# Substitutions in an antibody Fv modelled against an archaeal holo-ACP synthase

The starting design was an antibody Fv that sat mainly against a helical face of an archaeal holo-ACP synthase, with loops from both its heavy and light chains at the interface. All structures and binding effects described here were computed, not measured.

Target sequence: MKIKNKIGIGADIVRVNRFEIVKNDKKFLNKVFSKKEIEYCRNKANAAERFAAKFAGKEAVMKAFSAFNKKMNLSDVEIINKNKSPKVIIKNLKGFNINLSLSHERDYAVAFALITKE

Starting design: VH: DVQLQESGPSLVKPSQTLSLTCSVTGDSIGKTFWSWIRKFPGNRLEYMGYVYPYGETDYNPSLKSRISITRDTSKNQYYLDLNSVTTEDTATYYCANLADNYWGQGTLVTVSA VL: DIVLTQSPATLSVTPGNSVSLSCRASQSVSSSVHWYQQKSHESPRLLIKYASTRVSGIPSRFSGSGSGTDFTLSINSVETEDFGMYFCQQRKELPVTFGGGTKLEIK

Backbone model:
Amino acid sequence: MKIKNKIGIGADIVRVNRFEIVKNDKKFLNKVFSKKEIEYCRNKANAAERFAAKFAGKEAVMKAFSAFNKKMNLSDVEIINKNKSPKVIIKNLKGFNINLSLSHERDYAVAFALITKE
Amino acid sequence: DVQLQESGPSLVKPSQTLSLTCSVTGDSIGKTFWSWIRKFPGNRLEYMGYVYPYGETDYNPSLKSRISITRDTSKNQYYLDLNSVTTEDTATYYCANLADNYWGQGTLVTVSA
Amino acid sequence: DIVLTQSPATLSVTPGNSVSLSCRASQSVSSSVHWYQQKSHESPRLLIKYASTRVSGIPSRFSGSGSGTDFTLSINSVETEDFGMYFCQQRKELPVTFGGGTKLEIK
Repeated sequence: MKIKNKIGIGADIVRVNRFEIVKNDKKFLNKVFSKKEIEYCRNKANAAERFAAKFAGKEAVMKAFSAFNKKMNLSDVEIINKNKSPKVIIKNLKGFNINLSLSHERDYAVAFALITKE
Repeated sequence: DVQLQESGPSLVKPSQTLSLTCSVTGDSIGKTFWSWIRKFPGNRLEYMGYVYPYGETDYNPSLKSRISITRDTSKNQYYLDLNSVTTEDTATYYCANLADNYWGQGTLVTVSA
Repeated sequence: DIVLTQSPATLSVTPGNSVSLSCRASQSVSSSVHWYQQKSHESPRLLIKYASTRVSGIPSRFSGSGSGTDFTLSINSVETEDFGMYFCQQRKELPVTFGGGTKLEIK
């Protein structure tokens, strides 16, 4: 990769317990997460951790795009798992390489996003 | 260091609206969940509702028609309005972040003619 | 709503003795039970989260156990500062609900 273009970096950390209450709240979940994201998180033993990780990922991506003066809502950023790694989908967005790393443990989820213009 | 502080009147007449403010310092209210909880005489605790990160609310069904929780992120404050109060609404009112374990000091509101 | 029933309502104990406080849920709440202490004129203080995880800074004499519908808060060797009200809380389902409390008092 030739680094002569602007780079967007974003990070976020989320307490897992924030999602313990809302993981069963359809109104909140549908406002923030896609149906695919909900199905992925809900079907796992650690639902709150998985929701927290995707929420942190969405926030990190949004922060990284501020370097390019692009604003978006949490629901505009979809994070799906392909081959057990996160892939970011943003509808009607072209010309960017989006790299996302997620990590979580019992109490916290962490996300880092790096975005370059192609 | 996060701090929550309730403010508002200590005495409200029946049929009026009880209005309280929670002022938050040390954290932004826009990124997490903020709630109101009250403690009745006799030590019964009741969850009233909360406001979501994106500003929408969820209310205890027992209060649904009377309660409103709003926020002002520019002031870092969130608010409780409880309509049509009766003497049974006399309680100590707490603002709280249950997820992160922050509680205000509590404010006693008495509803009396 | 999920009803939490705490027993006993009052528990008299001599400092140095150990006690157990019970919380029973009307339906399974998995491990989504949290324990609070509240002394006169103070806000609730979280002791135990998720049935058994002690909050940082809480003395090791406090412990929690249980899952499903039956939960216990244990205090080994009660100290004078431990007297006050104890509440359980469930966060499994909305609305969040609290138990009626157990008053821990000096014998």

Numbering is sequential along each chain, not by an antibody scheme. Binder residues are always marked heavy or light; unmarked residues belong to the target.

The heavy chain spanned the site from D12 and R15, across R18 and V22, to F28 and K31. The light chain met E20, I21, N24 and D25. Each variant was made from the best design so far, the incumbent, and compared with it.

## 1. Heavy Y52E, heavy Y54H and light S32R

Heavy Y52 lay against V22 and F28, heavy Y54 against K31, and light S32 hydrogen-bonded to E20. Together, the substitutions greatly reduced predicted binding. The variant could not be placed reliably. A carboxylate beside V22 and F28 was a plausible liability, though its effect was not isolated.

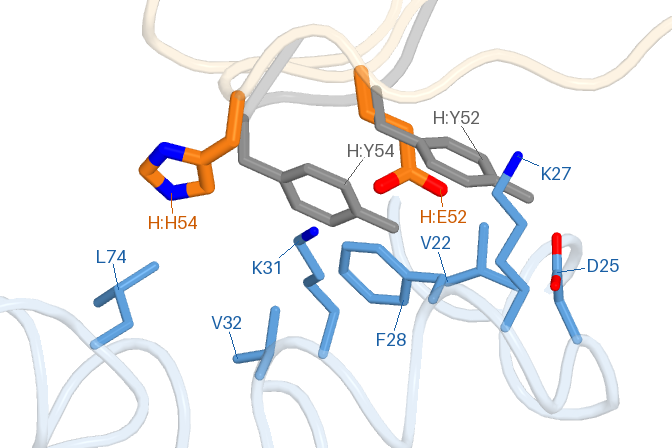
Heavy Y52E and Y54H laid onto the earlier pose near V22, F28 and K31, with old side chains gray, new ones orange and target residues blue. Here and below, any dashes link polar atoms that lie close in one sampled model; the text follows the consensus of the predictions, so the two can differ.

## 2. Heavy D100Q, light S32R and light R91Y

Heavy D100 formed salt bridges with R15 and R18, light S32 bonded to E20, and light R91 rested on I21. There was reason to expect weaker binding from this variant. No dependable pose emerged, leaving the cause uncertain.

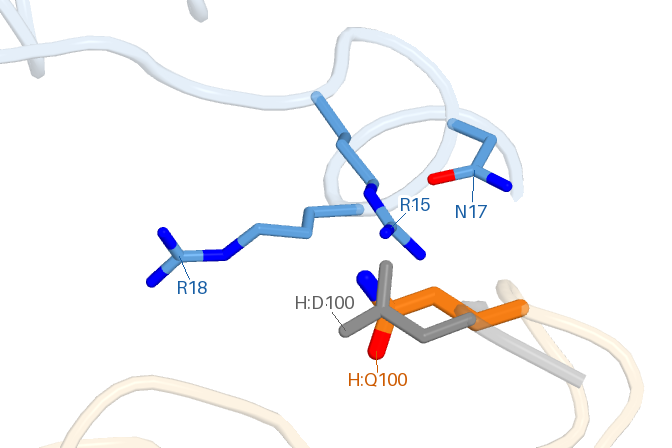
Heavy D100Q with R15, N17 and R18.

## 3. Heavy A99V and heavy D100W

Heavy A99 touched N17 and bonded to it through the backbone, while heavy D100 paired with R15 and R18. The variant was predicted to bind more loosely than the incumbent. Its pose was also unresolved; added bulk and lost charge were both possible causes.

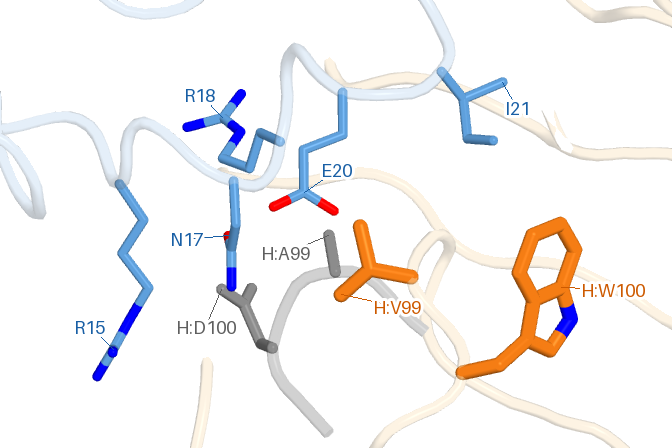
Heavy A99V and D100W with R15, N17, R18 and I21.

## 4. Heavy T57D and heavy D100T

Heavy T57 grazed K27, and heavy D100 held its arginine salt bridges. These substitutions left predicted binding essentially unchanged, and the incumbent stayed. Heavy D57 found no lasting partner, heavy T100 only brushed N17, and heavy A99 lost its hydrogen bond. An unfavorable approach of heavy K31 to K63 also disappeared, perhaps offsetting the losses.

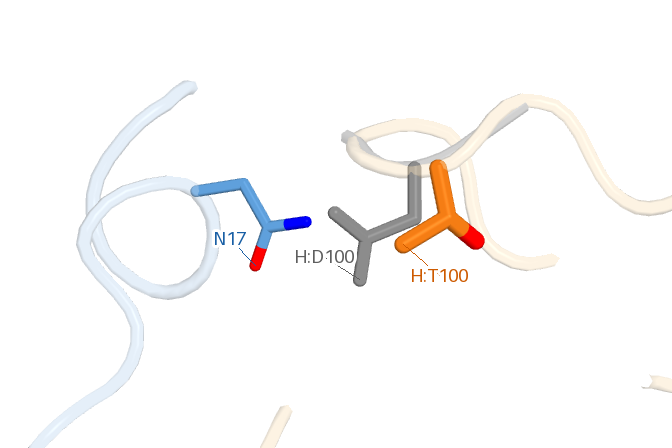
Heavy D100T near N17, with the old binder laid onto the new pose.

## 5. Light S32E

Light S32, in CDR-L1, hydrogen-bonded to E20. Glutamate here was expected to strengthen binding, and the variant became the incumbent. Light E32 formed a salt bridge with K23 and a hydrogen bond with N24. The longer, acidic side chain apparently suited these partners, which could also help explain why both light S32R variants fared poorly.

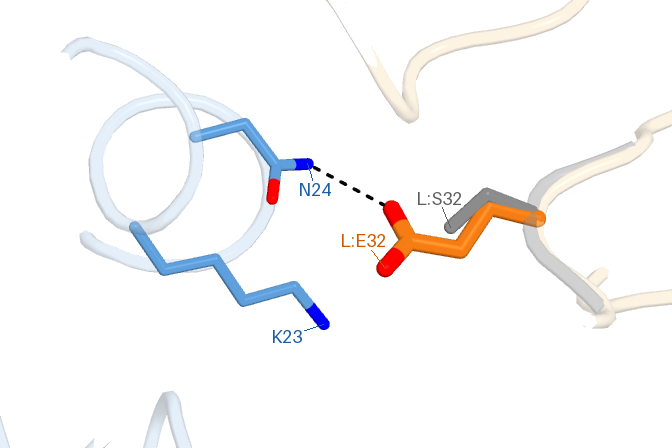
Light S32E with K23 and N24, with the old binder laid onto the new pose.

## 6. Heavy T32D and heavy E56L

In the incumbent, heavy T32 only skimmed R18, and heavy E56 formed a salt bridge with K31. The model ranked this variant as the tighter binder, and both substitutions were kept. Heavy D32 lay against R18 in a salt bridge, while heavy L56 contacted F28 and K31. The new charge pair, the nonpolar packing or both probably outweighed the lost bridge.

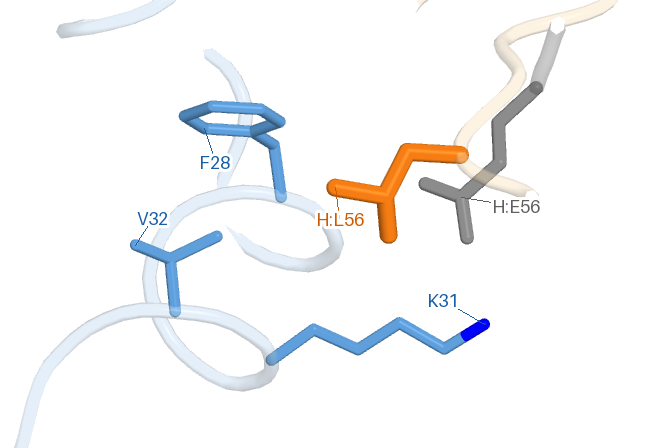
Heavy E56L with F28, K31 and V32.

## 7. Heavy K31N, heavy L98Q and light Y50L

Heavy K31 paired with D12, bonded through its backbone to R18 and lay near the like-charged K63. Heavy L98 touched I21, and light Y50 lay against and bonded to E20. The combination reduced predicted binding. Heavy N31 kept only the backbone bond, heavy Q98 still met I21, and light L50 scarcely reached E20. Lost polar contacts likely contributed, as may an amide beside the nonpolar I21.

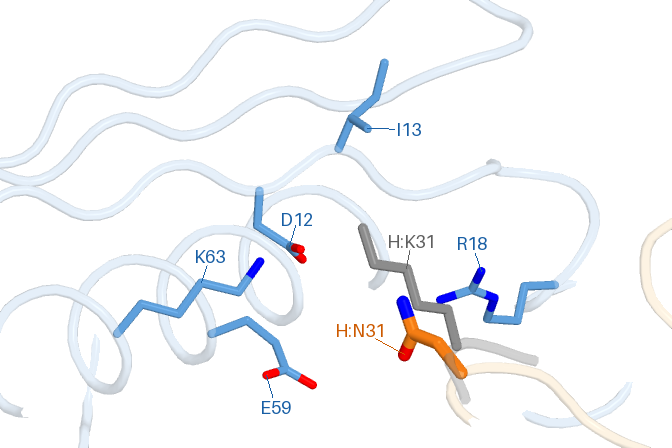
Heavy K31N with D12, R18 and K63.

## 8. Heavy K31R, heavy F33N and heavy L56F

Heavy K31 engaged D12 and R18, heavy F33 covered R18 and V22, and heavy L56 met F28 and K31. There were grounds to expect stronger binding, and all three substitutions were carried forward. Heavy R31 lay along R18, without the D12 bridge or the approach to K63, and heavy N33 only grazed I21 and V22. Heavy F56 extended to V32, so fuller coverage of this nonpolar patch may have contributed.

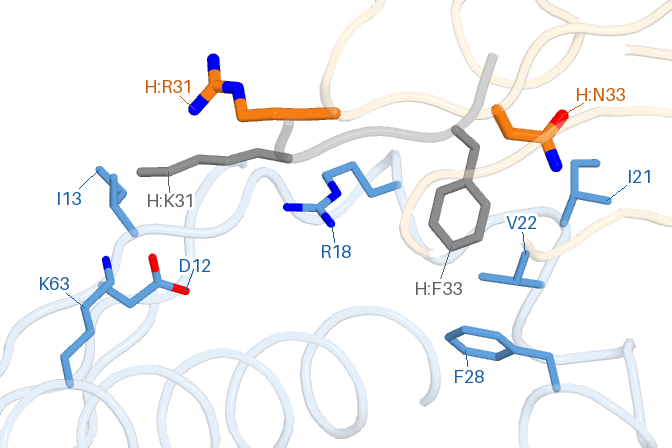
Heavy K31R and F33N with D12, R18, I21 and V22.

## 9. Light L94D

Light L94, in CDR-L3, rested against N24 and D25. The variant was predicted to bind far more loosely than the incumbent. Light D94 made only a glancing contact with N24. This single substitution removed packing and put a negative charge near D25, where repulsion was likely.

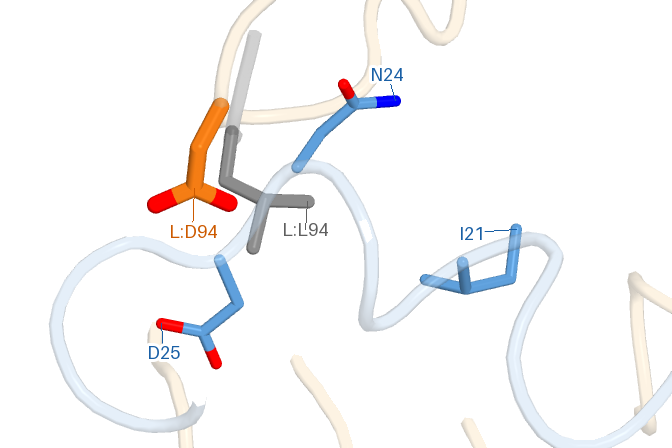
Light L94D with I21, N24 and D25.

## 10. Heavy P53T and heavy A99L

Heavy P53 brushed R18, and heavy A99 touched N17 and E20. The pair raised predicted affinity and was retained. Heavy L99 spread across N17, R18, E20 and I21, with a backbone bond to N17, whereas heavy T53 only skimmed F55. Leucine plausibly filled space that alanine had left open, although new contacts from heavy Y54, T57 and L98 may also have helped.

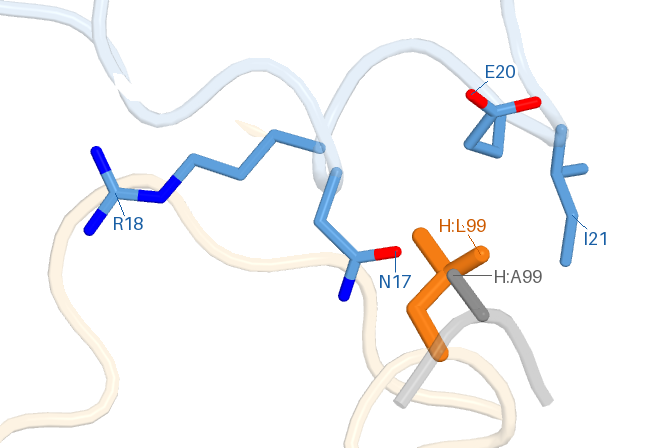
Heavy A99L with N17, R18, E20 and I21.

## 11. Heavy T57G, heavy D100W and light K92H

Heavy T57 and light K92 made backbone bonds to K27 and N24, respectively; heavy D100 paired with R15 and bonded to N17. Much weaker binding was expected of this variant. All those interactions vanished, and heavy W100 lay against I21 instead. The salt bridges from heavy R31 to D12, present in the incumbent, and heavy D32 to R18 were also lost, suggesting a wider rearrangement.

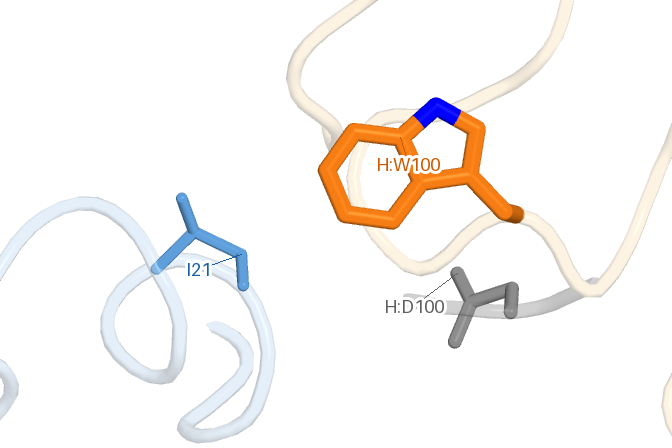
Heavy D100W near I21, with the old binder laid onto the new pose.

## 12. Heavy N33L and light E93G

Heavy N33 grazed I21 and V22, and light E93 had no consistent partner. The variant was modelled as on par with the incumbent and was not adopted. Heavy L33 settled against I21, while light G93 remained out of contact. The added packing was apparently minor, or was offset by the glycine.

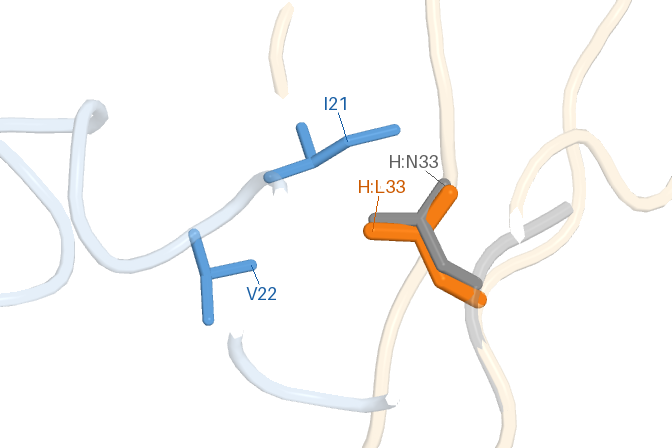
Heavy N33L with I21 and V22.

## 13. Heavy N33L, heavy Y52F and heavy Y54H

Heavy N33 remained in slight contact with I21 and V22. Heavy Y52 touched V22 and F28 and bonded to the R18 backbone; heavy Y54 met F55, E59 and L74, bonding to E59. The substitutions improved predicted binding, giving a new incumbent. Heavy L33 met I21, heavy F52 nestled among R18, F19, V22 and F28, and heavy H54 kept the E59 bond and L74 contact. Given variant 12, the aromatic substitutions probably mattered more, with phenylalanine perhaps seating better without a hydroxyl.

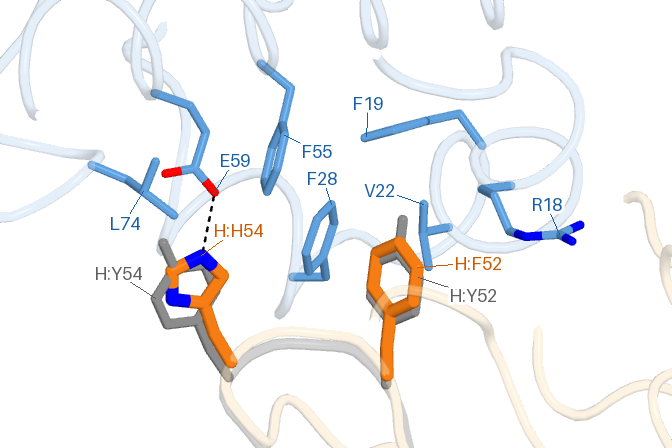
Heavy Y52F and Y54H with F19, V22, F28, E59 and L74.

## 14. Heavy D32S, heavy F52L and heavy D100T

Heavy D32 paired with R18, heavy D100 with R15 and R18, and heavy F52 occupied the patch around F19, V22 and F28. There was reason to expect far weaker binding. Each replacement made only marginal contact. Because heavy D100T had been tolerated in variant 4, the damage may have come from losing both acids together, from losing the ring, or from both.

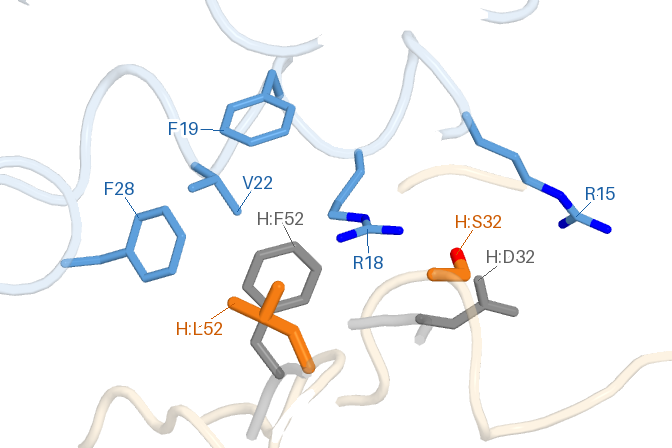
Heavy F52L and D32S with R18, F19, V22 and F28.

## 15. Heavy F56Y, heavy L99T and light L94R

Heavy F56 covered F28, K31, V32 and L74, heavy L99 spanned N17, R18, E20 and I21, and light L94 touched D25. The prediction placed this variant below the incumbent. Heavy Y56 and light R94 kept the same partners, the arginine forming no salt bridge. Heavy T99 lost R18 and E20, a possible cause, and heavy T57 lost its bond to K27.

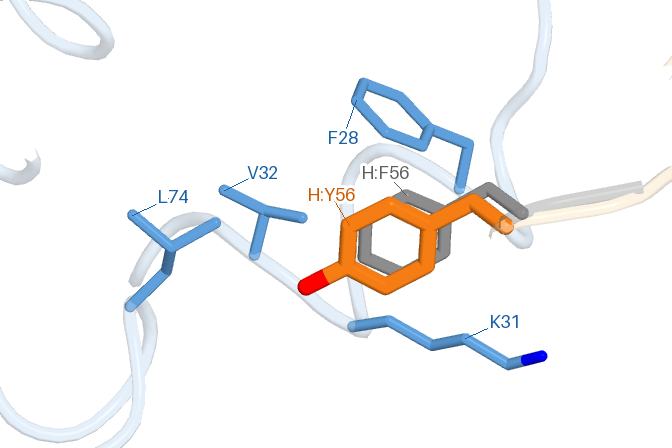
Heavy F56Y with F28, K31, V32 and L74.

## 16. Heavy Y50N and heavy L99S

Heavy Y50 lay over I21 and V22 and bonded to D25, and heavy L99 retained its broad contact. The pair lowered predicted affinity. Heavy N50 had no stable partner, and heavy S99 kept N17 and R18 but lost E20 and I21. Both smaller side chains probably left I21 less well covered.

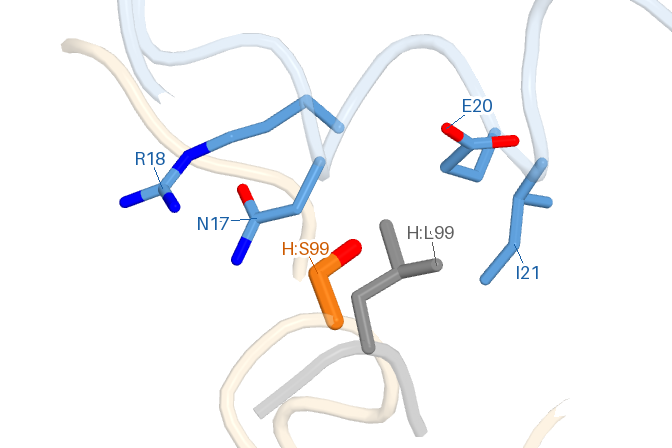
Heavy L99S with N17, R18, E20 and I21.

## Final design and target preferences

Variant 13 was the best overall, with a confidently modelled interface and far stronger predicted binding than the start. It carried heavy K31R, T32D, F33L, Y52F, P53T, Y54H, E56F and A99L, together with light S32E.

Final design: VH: DVQLQESGPSLVKPSQTLSLTCSVTGDSIGRDLWSWIRKFPGNRLEYMGYVFTHGFTDYNPSLKSRISITRDTSKNQYYLDLNSVTTEDTATYYCANLLDNYWGQGTLVTVSA VL: DIVLTQSPATLSVTPGNSVSLSCRASQSVSSEVHWYQQKSHESPRLLIKYASTRVSGIPSRFSGSGSGTDFTLSINSVETEDFGMYFCQQRKELPVTFGGGTKLEIK

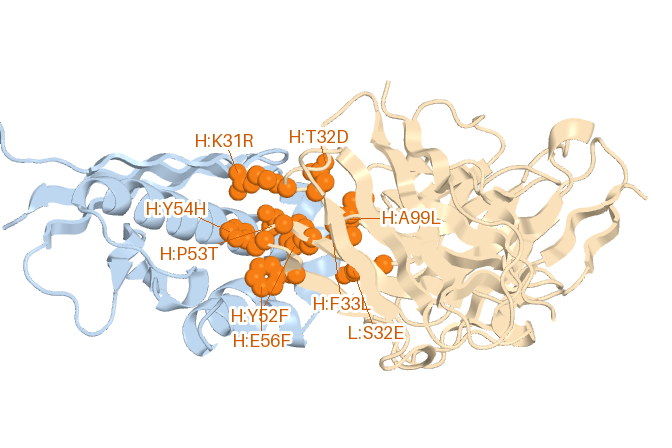
The final complex, with the target pale blue, the binder pale orange and side chains differing from the start as orange spheres.

The predictions favored a nonpolar core: phenylalanines at heavy 52 and 56 against F19, V22, F28, V32 and L74, with heavy Y50 and L99 covering I21. Around it, they favored acids at light 32 for K23 and at heavy 32 and 100 for R18 and R15, although heavy 100 once tolerated threonine. Hydrogen-bonding rings at heavy 54 and light 50 suited E59 and E20, and a base at heavy 31 could reach D12.

The clearest thing to avoid was an acid at light 94, beside D25, where leucine fared best. Nonaromatic residues at heavy 52, small polar ones at heavy 50 or 99, tryptophan at heavy 100 and arginine at light 32 also accompanied weaker predicted binding. Only light S32E and light L94D were tested alone, so the other preferences remained inferences from combined substitutions.